The target is an mRNA interferase from Actinomycetota.

Target sequence: MVTARGNVHWVDLGEPRGSEPAKRRPALVVQADALNASRLGTVIVAVVTSNTARAALPGNVFLPMAFSGLSRDSAVNLTALATLDKRDLGEHVGTLSGHVMDAVEKELRVVLGLQRPF

Starting nanobody, with both chains numbered sequentially: EVQLVESGGGLVQPGGSLTLSCAASGFTGRVIFPAWYRQAPGKKRELVAGILSRTVELYMDSVKGRFTISRDNAKNSVYLQMNSLRAEDTAVYYCARAYKSKDDEDYHKYSWGQGTLVTVSS

Predicted complex (target, then binder):
Amino acid sequence: MVTARGNVHWVDLGEPRGSEPAKRRPALVVQADALNASRLGTVIVAVVTSNTARAALPGNVFLPMAFSGLSRDSAVNLTALATLDKRDLGEHVGTLSGHVMDAVEKELRVVLGLQRPF
Amino acid sequence: EVQLVESGGGLVQPGGSLTLSCAASGFTGRVIFPAWYRQAPGKKRELVAGILSRTVELYMDSVKGRFTISRDNAKNSVYLQMNSLRAEDTAVYYCARAYKSKDDEDYHKYSWGQGTLVTVSS
């Protein structure tokens, strides 16, 4: 399966910890499409949550329902990155608009400590 | 408590322009999503435009290229410039803000204005 940067998929990101069972969660593909289309067997994703108050925290971006293809307002937590096997991406949930992905990219640069290019 | 007051609505001919303004007072939190919504008669309220970051603005498809959202932080105000107005733009327009209050750790609050009527009619 080939996915694209900006797609949101259902994934199982939970190792059960203590009493919490593994949970399906939406996750945003943040990996570059050159790698998504390559022989690389893995994909980097960021956790999406319905706890929209998190959008006020550094490393998070508000995802308005009208521009995210999701069923409700959400937030993506760019400090919660995970590397998954591409085969473990579940059903496609939605695709972020290019403008929302611009905001995601800006915040991801902050999270990763990347210098501004110019 | 945040209070939002819209102004600038009115009657305008097709192809005309209006500027809506939204002034906020009593704000004590961090603004996450300043936005304009609208509600036409018999329809649900819909997101028209919003500011996602200093460099990213969102618009519904039917208004893209005609409407521009902006803000003036010094005046604590948000604006919607509406150009090339059409009959289907007739609606009550609402200023809204999603924000995080210092008093609520888990959820955004939404504040809404009373609305300002825009009528596009010959």

Every structure and binding effect described here is computed, not measured in a laboratory.

## Step 1: Three loops

Q: Binder Phe33 packs against target Phe62 and Pro64, binder Leu58 against target Pro64, Phe67, His99 and Val100, and binder Asp106 grazes target Asn51 and Ala53. How do F33M, L58F and D106Y affect the bound state?

A: It is predicted to be greatly destabilised. No reliable pose emerges, perhaps because hydrophobic packing is disturbed. The starting design remains the running best.

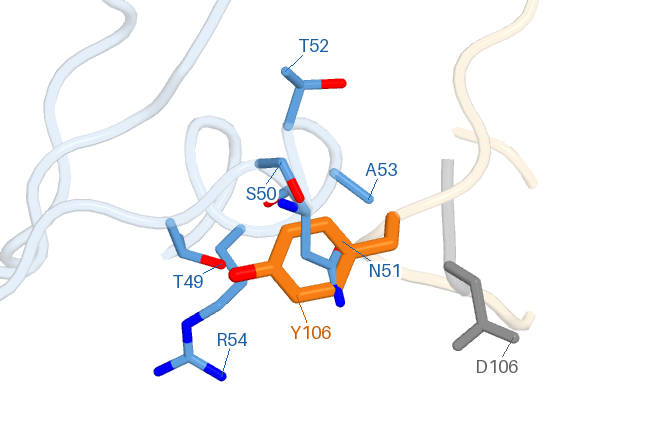
D106Y overlaid on the earlier pose near target Asn51 and Ala53, with the old side chain gray, the new orange and the target blue. Here and below, any dashes link polar atoms that lie close in one sampled model; some don't hold up in repeat predictions, and the text doesn't count them.

## Step 2: Position 100

Q: Binder Lys100, in CDR3, rests against target Ala56. What happens to affinity with K100L?

A: Predicted affinity rises, and K100L is kept. Leucine reaches target Ala53 as well as Ala56, and their methyl groups probably suit it better than a charged lysine.

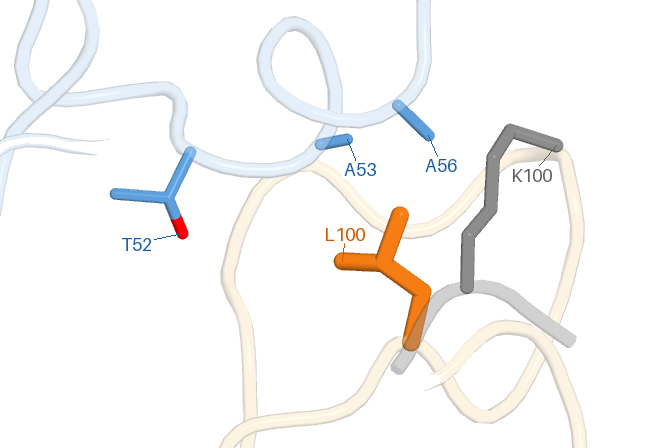
K100L beside target Ala53 and Ala56.

## Step 3: Positions 52, 53 and 98

Q: Binder Leu52 contacts target Phe62, Val100 and Ala103, binder Ser53 grazes target Val61 and Ala103, and binder Ala98 meets target Phe62. What do L52P, S53R and A98V do to binding?

A: They impair predicted binding and are dropped. The arginine forms a salt bridge with target Glu107, but the proline loses target Val100 and Ala103, and CDR3 loses backbone hydrogen bonds. Those losses may outweigh the gain.

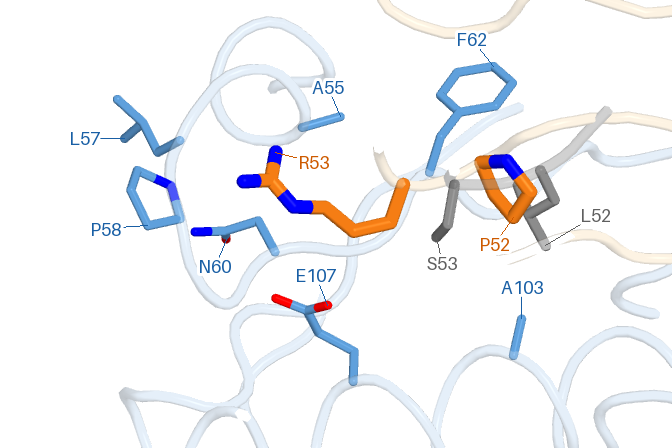
L52P and S53R near target Phe62, Ala103 and Glu107.

## Step 4: Positions 53, 106 and 108

Q: Binder Ser53 makes little contact, binder Asp106 hydrogen-bonds to target Asn51, Thr52 and Ala53, and binder His108 to target Thr52 and Asp73. Are S53R, D106N and H108S tolerated?

A: Yes, and predicted affinity even improves, so all are kept. Binder Arg53 hydrogen-bonds to the target backbone at Ala55, Ala56, Leu57 and Asn60, while binder Arg54 gains a salt bridge with target Glu107. These CDR2 gains plausibly offset CDR3's losses: the asparagine hardly engages, though the serine still bonds to target Thr52.

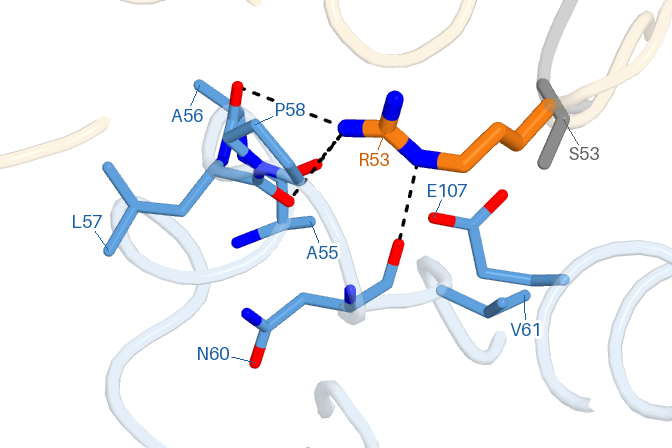
S53R beside target Ala55, Ala56, Leu57 and Asn60.

## Step 5: Positions 33, 53 and 108

Q: Binder Phe33 covers target Phe62 and Pro64, binder Arg53 holds the target backbone, and binder Ser108 bonds to target Thr52. Do F33L, R53Y and S108F damage the interface?

A: Yes, predicted binding suffers badly, with no dependable pose, and they are discarded. Tyrosine probably cannot reproduce arginine's spread of hydrogen bonds.

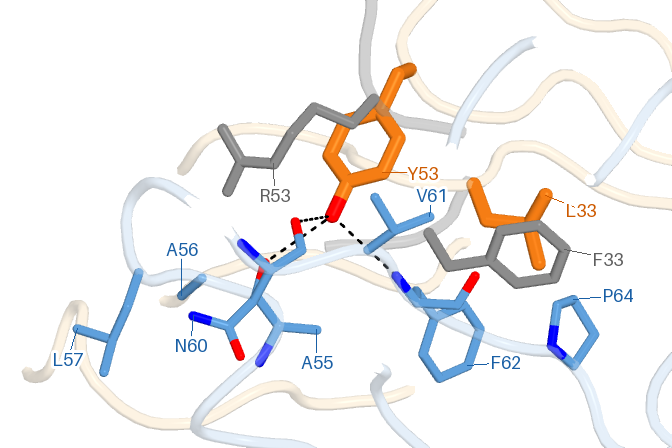
R53Y and F33L near target Asn60, Phe62 and Pro64.

## Step 6: Positions 32, 53 and 98

Q: Binder Ile32 and Ala98 both touch target Phe62, while binder Arg53 bonds to the target backbone. How do I32R, R53P and A98K affect the bound state?

A: The modelled complex is severely destabilised and lacks a convincing pose, so none is kept. Charges likely sit poorly against the hydrophobic patch, and proline donates no hydrogen bonds.

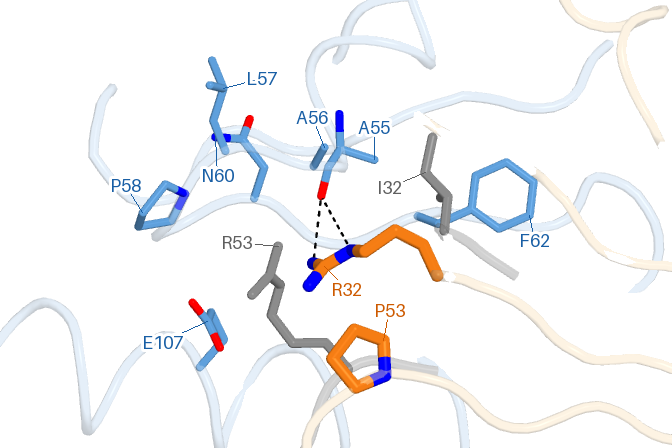
R53P and I32R near target Ala56, Asn60 and Phe62.

## Step 7: Position 30

Q: Binder Arg30, in CDR1, hydrogen-bonds to the backbone of target Ala56. What happens to affinity with R30P?

A: Predicted affinity falls, so arginine stays. Proline touches target Ala56 without bonding, and binder Leu100 loses its contact there. Either loss could contribute.

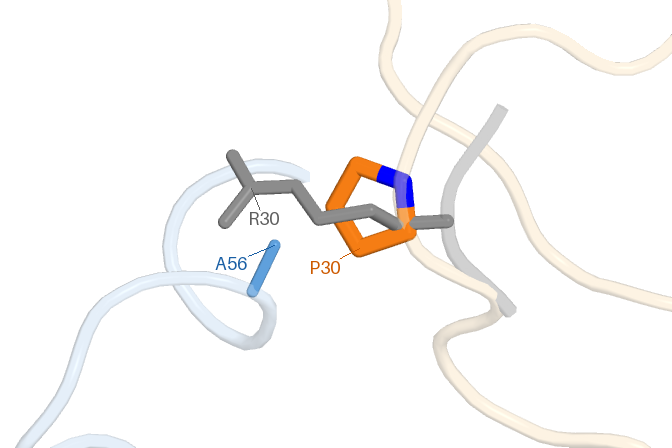
R30P beside target Ala56.

## Step 8: Positions 54, 56 and 108

Q: Binder Arg54 pairs with target Glu107, binder Val56 lies against the same helix, and binder Ser108 bonds to target Thr52. What do R54T, V56D and S108T do to binding?

A: They impair modelled binding and are dropped. Binder Thr54 makes no lasting contact. New salt bridges, from binder Asp56 to target Lys106 and binder Arg53 to target Glu107, apparently fail to compensate.

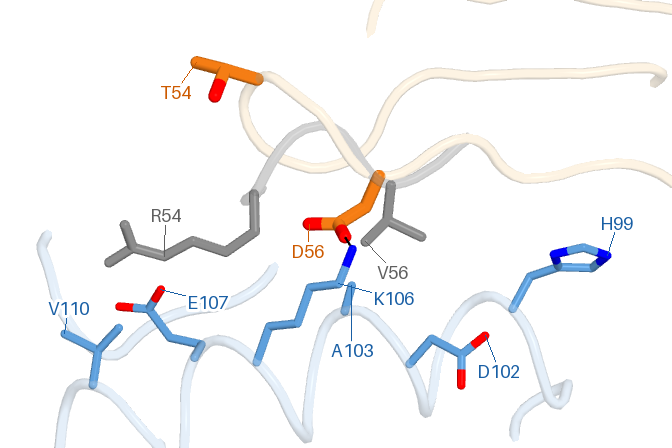
V56D and R54T near target Lys106, Glu107 and Val110.

## Step 9: Position 56

Q: Binder Val56, in CDR2, touches target Asp102, Ala103 and Lys106. Is V56Y tolerated without loss of affinity?

A: No, predicted affinity drops, and valine stays. Tyrosine adds a hydrogen bond to target Asp102, while binder Leu52 and Arg54 lose some packing. These mixed changes do not clearly explain the result.

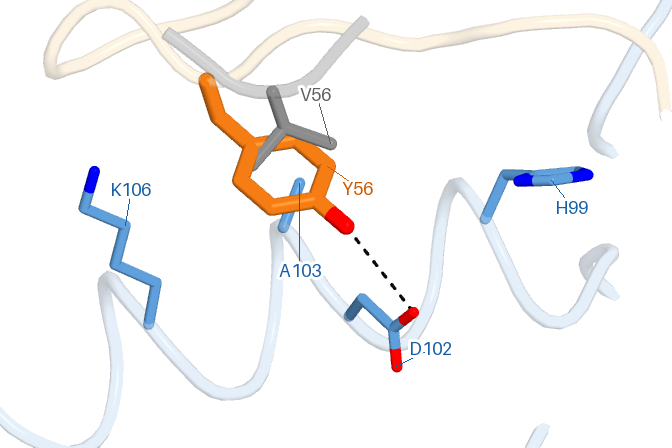
V56Y beside target Asp102, Ala103 and Lys106.

## Step 10: Along CDR3

Q: Binder Leu100 covers target Ala53 and Ala56, binder Asn106 skims the surface, and binder Ser108 bonds to target Thr52. Do L100F, N106W and S108R damage the interface?

A: Yes, binding is expected to suffer greatly, and they are discarded. No trustworthy pose remains, possibly because the larger side chains crowd the interface.

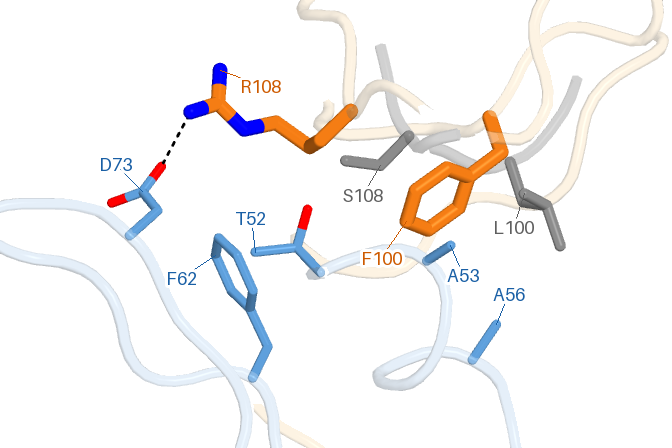
L100F and S108R near target Thr52, Ala53 and Ala56.

## Step 11: Position 59

Q: Binder Tyr59, in CDR2, only brushes target Phe67 and His99. How does Y59M affect the bound state?

A: It is essentially unaltered in the prediction, so tyrosine stays. Methionine makes equally faint contact, suggesting a peripheral position.

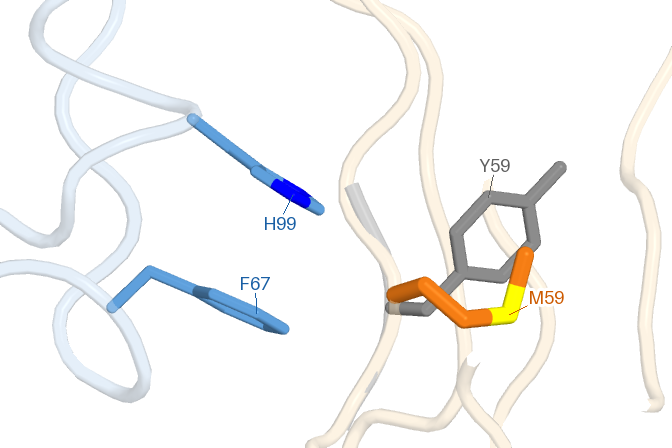
Y59M near target Phe67 and His99.

## Step 12: Position 32

Q: Binder Ile32, in CDR1, nestles against target Ala56 and Phe62. What happens to affinity with I32K?

A: Predicted affinity falls sharply, and isoleucine stays. This substitution alone leaves no reliable pose, probably because burying a charge against nonpolar residues is costly.

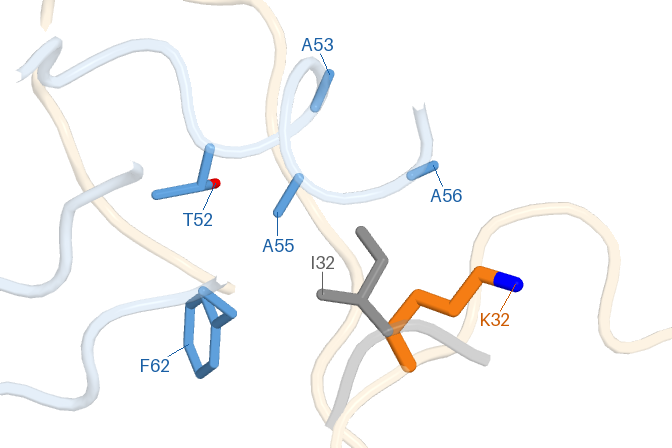
I32K near target Ala56 and Phe62.

## Step 13: Revisiting 33, 53 and 108

Q: Binder Phe33 meets target Phe62 and Pro64, binder Arg53 the target backbone, and binder Ser108 target Thr52. What do F33I, R53E and S108M do to binding?

A: They severely impair predicted binding, give no settled pose and are dropped. Glutamate cannot donate arginine's hydrogen bonds and may repel target Glu107.

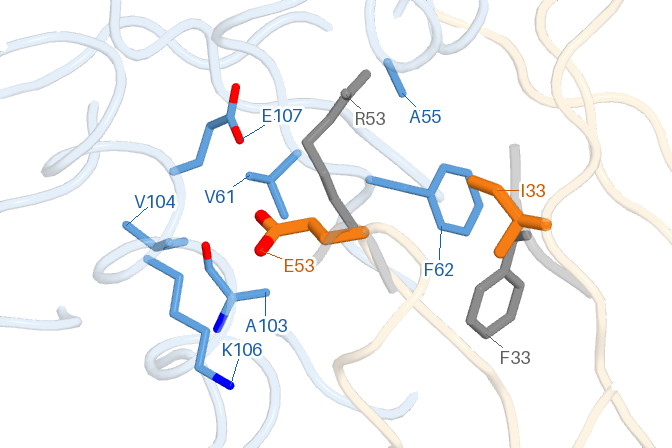
R53E and F33I overlaid on the earlier pose near target Phe62 and Glu107.

## Step 14: Positions 32, 53 and 110

Q: Binder Ile32 contacts target Ala56 and Phe62, binder Arg53 holds the target backbone, and binder Tyr110 grazes target Phe62 and Asp73. Are I32Q, R53Y and Y110R tolerated?

A: No, much predicted affinity is lost, and none is kept. Without a credible pose, lost hydrophobic packing and hydrogen bonding are only plausible causes.

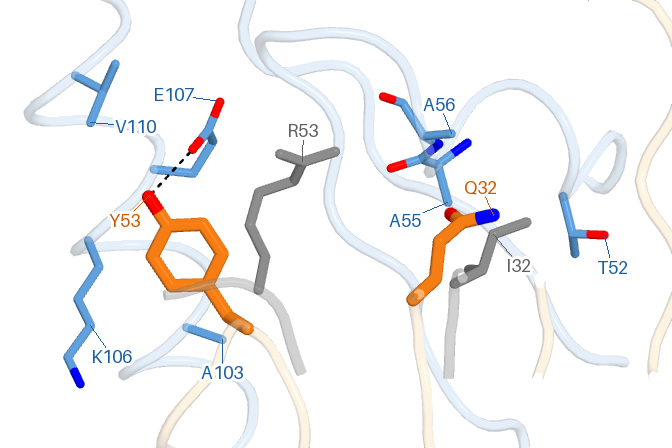
R53Y and I32Q near target Ala55, Ala56 and Glu107.

## Step 15: Positions 56, 98 and 110

Q: Binder Val56 touches target Asp102, Ala103 and Lys106, while binder Ala98 meets target Phe62 and binder Tyr110 merely brushes it. Do V56H, A98N and Y110W damage the interface?

A: No, they are predicted to benefit binding and join the running best. The histidine hydrogen-bonds to target Lys106 and the backbone of target His99. The asparagine and tryptophan pack against target Phe62, and the tryptophan bonds to target Asp73. Both regions may contribute.

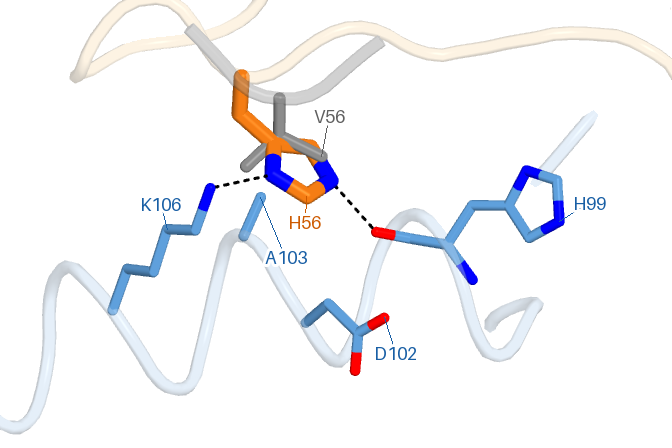
V56H beside target His99, Asp102 and Lys106.

## Step 16: Position 105

Q: Binder Glu105, in CDR3, scarcely reaches target Ala53. How does E105P affect the bound state?

A: Its predicted stability is about the same, so glutamate stays. Proline is similarly detached, which probably explains the indifference.

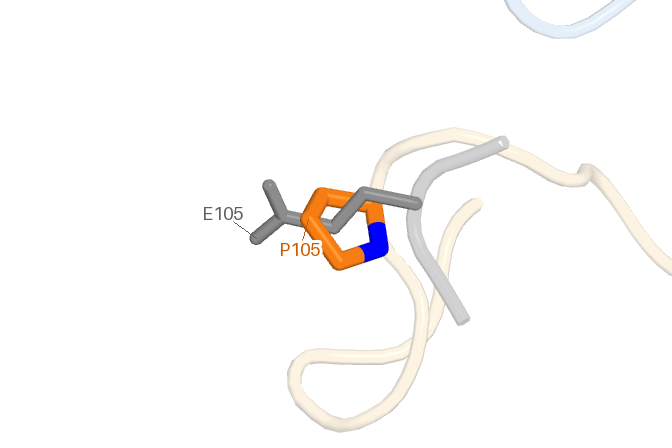
E105P, with no target residue close enough to draw.

## Step 17: Positions 33, 53 and 98

Q: Binder Phe33 and Asn98 touch target Phe62, and binder Arg53 bonds to the target backbone. What happens to affinity with F33L, R53K and N98F?

A: Predicted affinity falls steeply, and they are discarded. Packing against target Phe62 persists. The lysine pairs with target Glu107 but keeps backbone bonding only at target Asn60, and binder Arg54 loses its salt bridge. Charge alone may not replace arginine, though the other substitutions could share the blame.

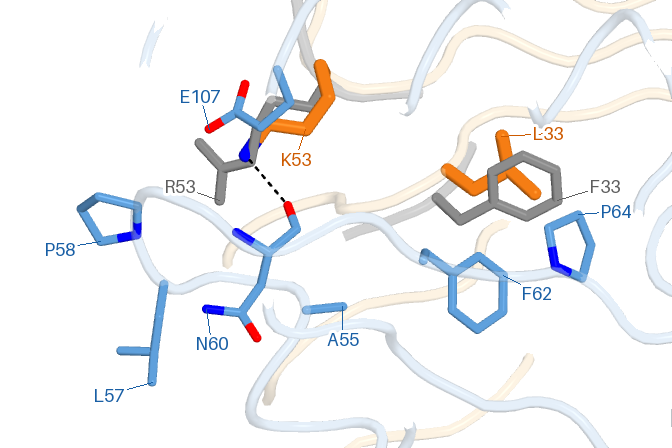
R53K and F33L near target Asn60, Phe62 and Glu107.

## What the predictions favour

The best design carries S53R, V56H, A98N, K100L, D106N, H108S and Y110W, and is predicted to bind far better than the start.

Final sequence: EVQLVESGGGLVQPGGSLTLSCAASGFTGRVIFPAWYRQAPGKKRELVAGILRRTHELYMDSVKGRFTISRDNAKNSVYLQMNSLRAEDTAVYYCARNYLSKDDENYSKWSWGQGTLVTVSS

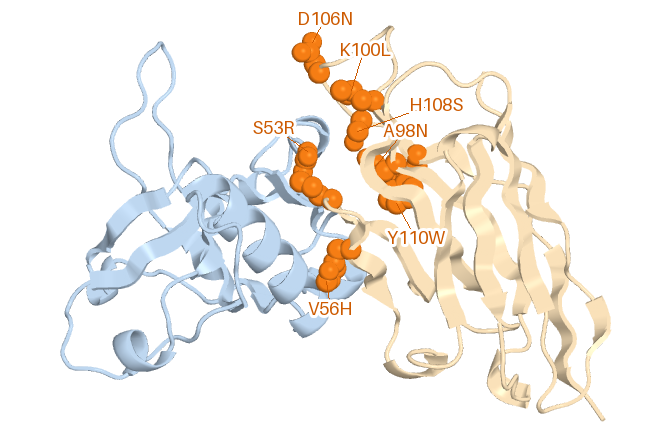
The final complex, with the target pale blue, the binder pale orange and changed side chains as orange spheres.

The predictions favour hydrophobic cover around target Phe62 and Pro64, supplied by binder Ile32, Phe33, Leu47, Leu52, Leu58 and Trp110, with binder Leu100 against target Ala53 and Ala56. They also favour hydrogen-bond donors facing the target backbone (binder Arg30, Arg53 and His56) and a positive partner for target Glu107 (binder Arg54). Single substitutions support the choices at binder positions 30, 32 and 100; the rest are inferred from contacts or grouped substitutions.

In the binder, avoid lysine at 32, proline at 30 and tyrosine at 56. Be wary of replacing Phe33 or Arg53, or putting a bulky residue in place of Ser108: every such combination is predicted to bind far worse.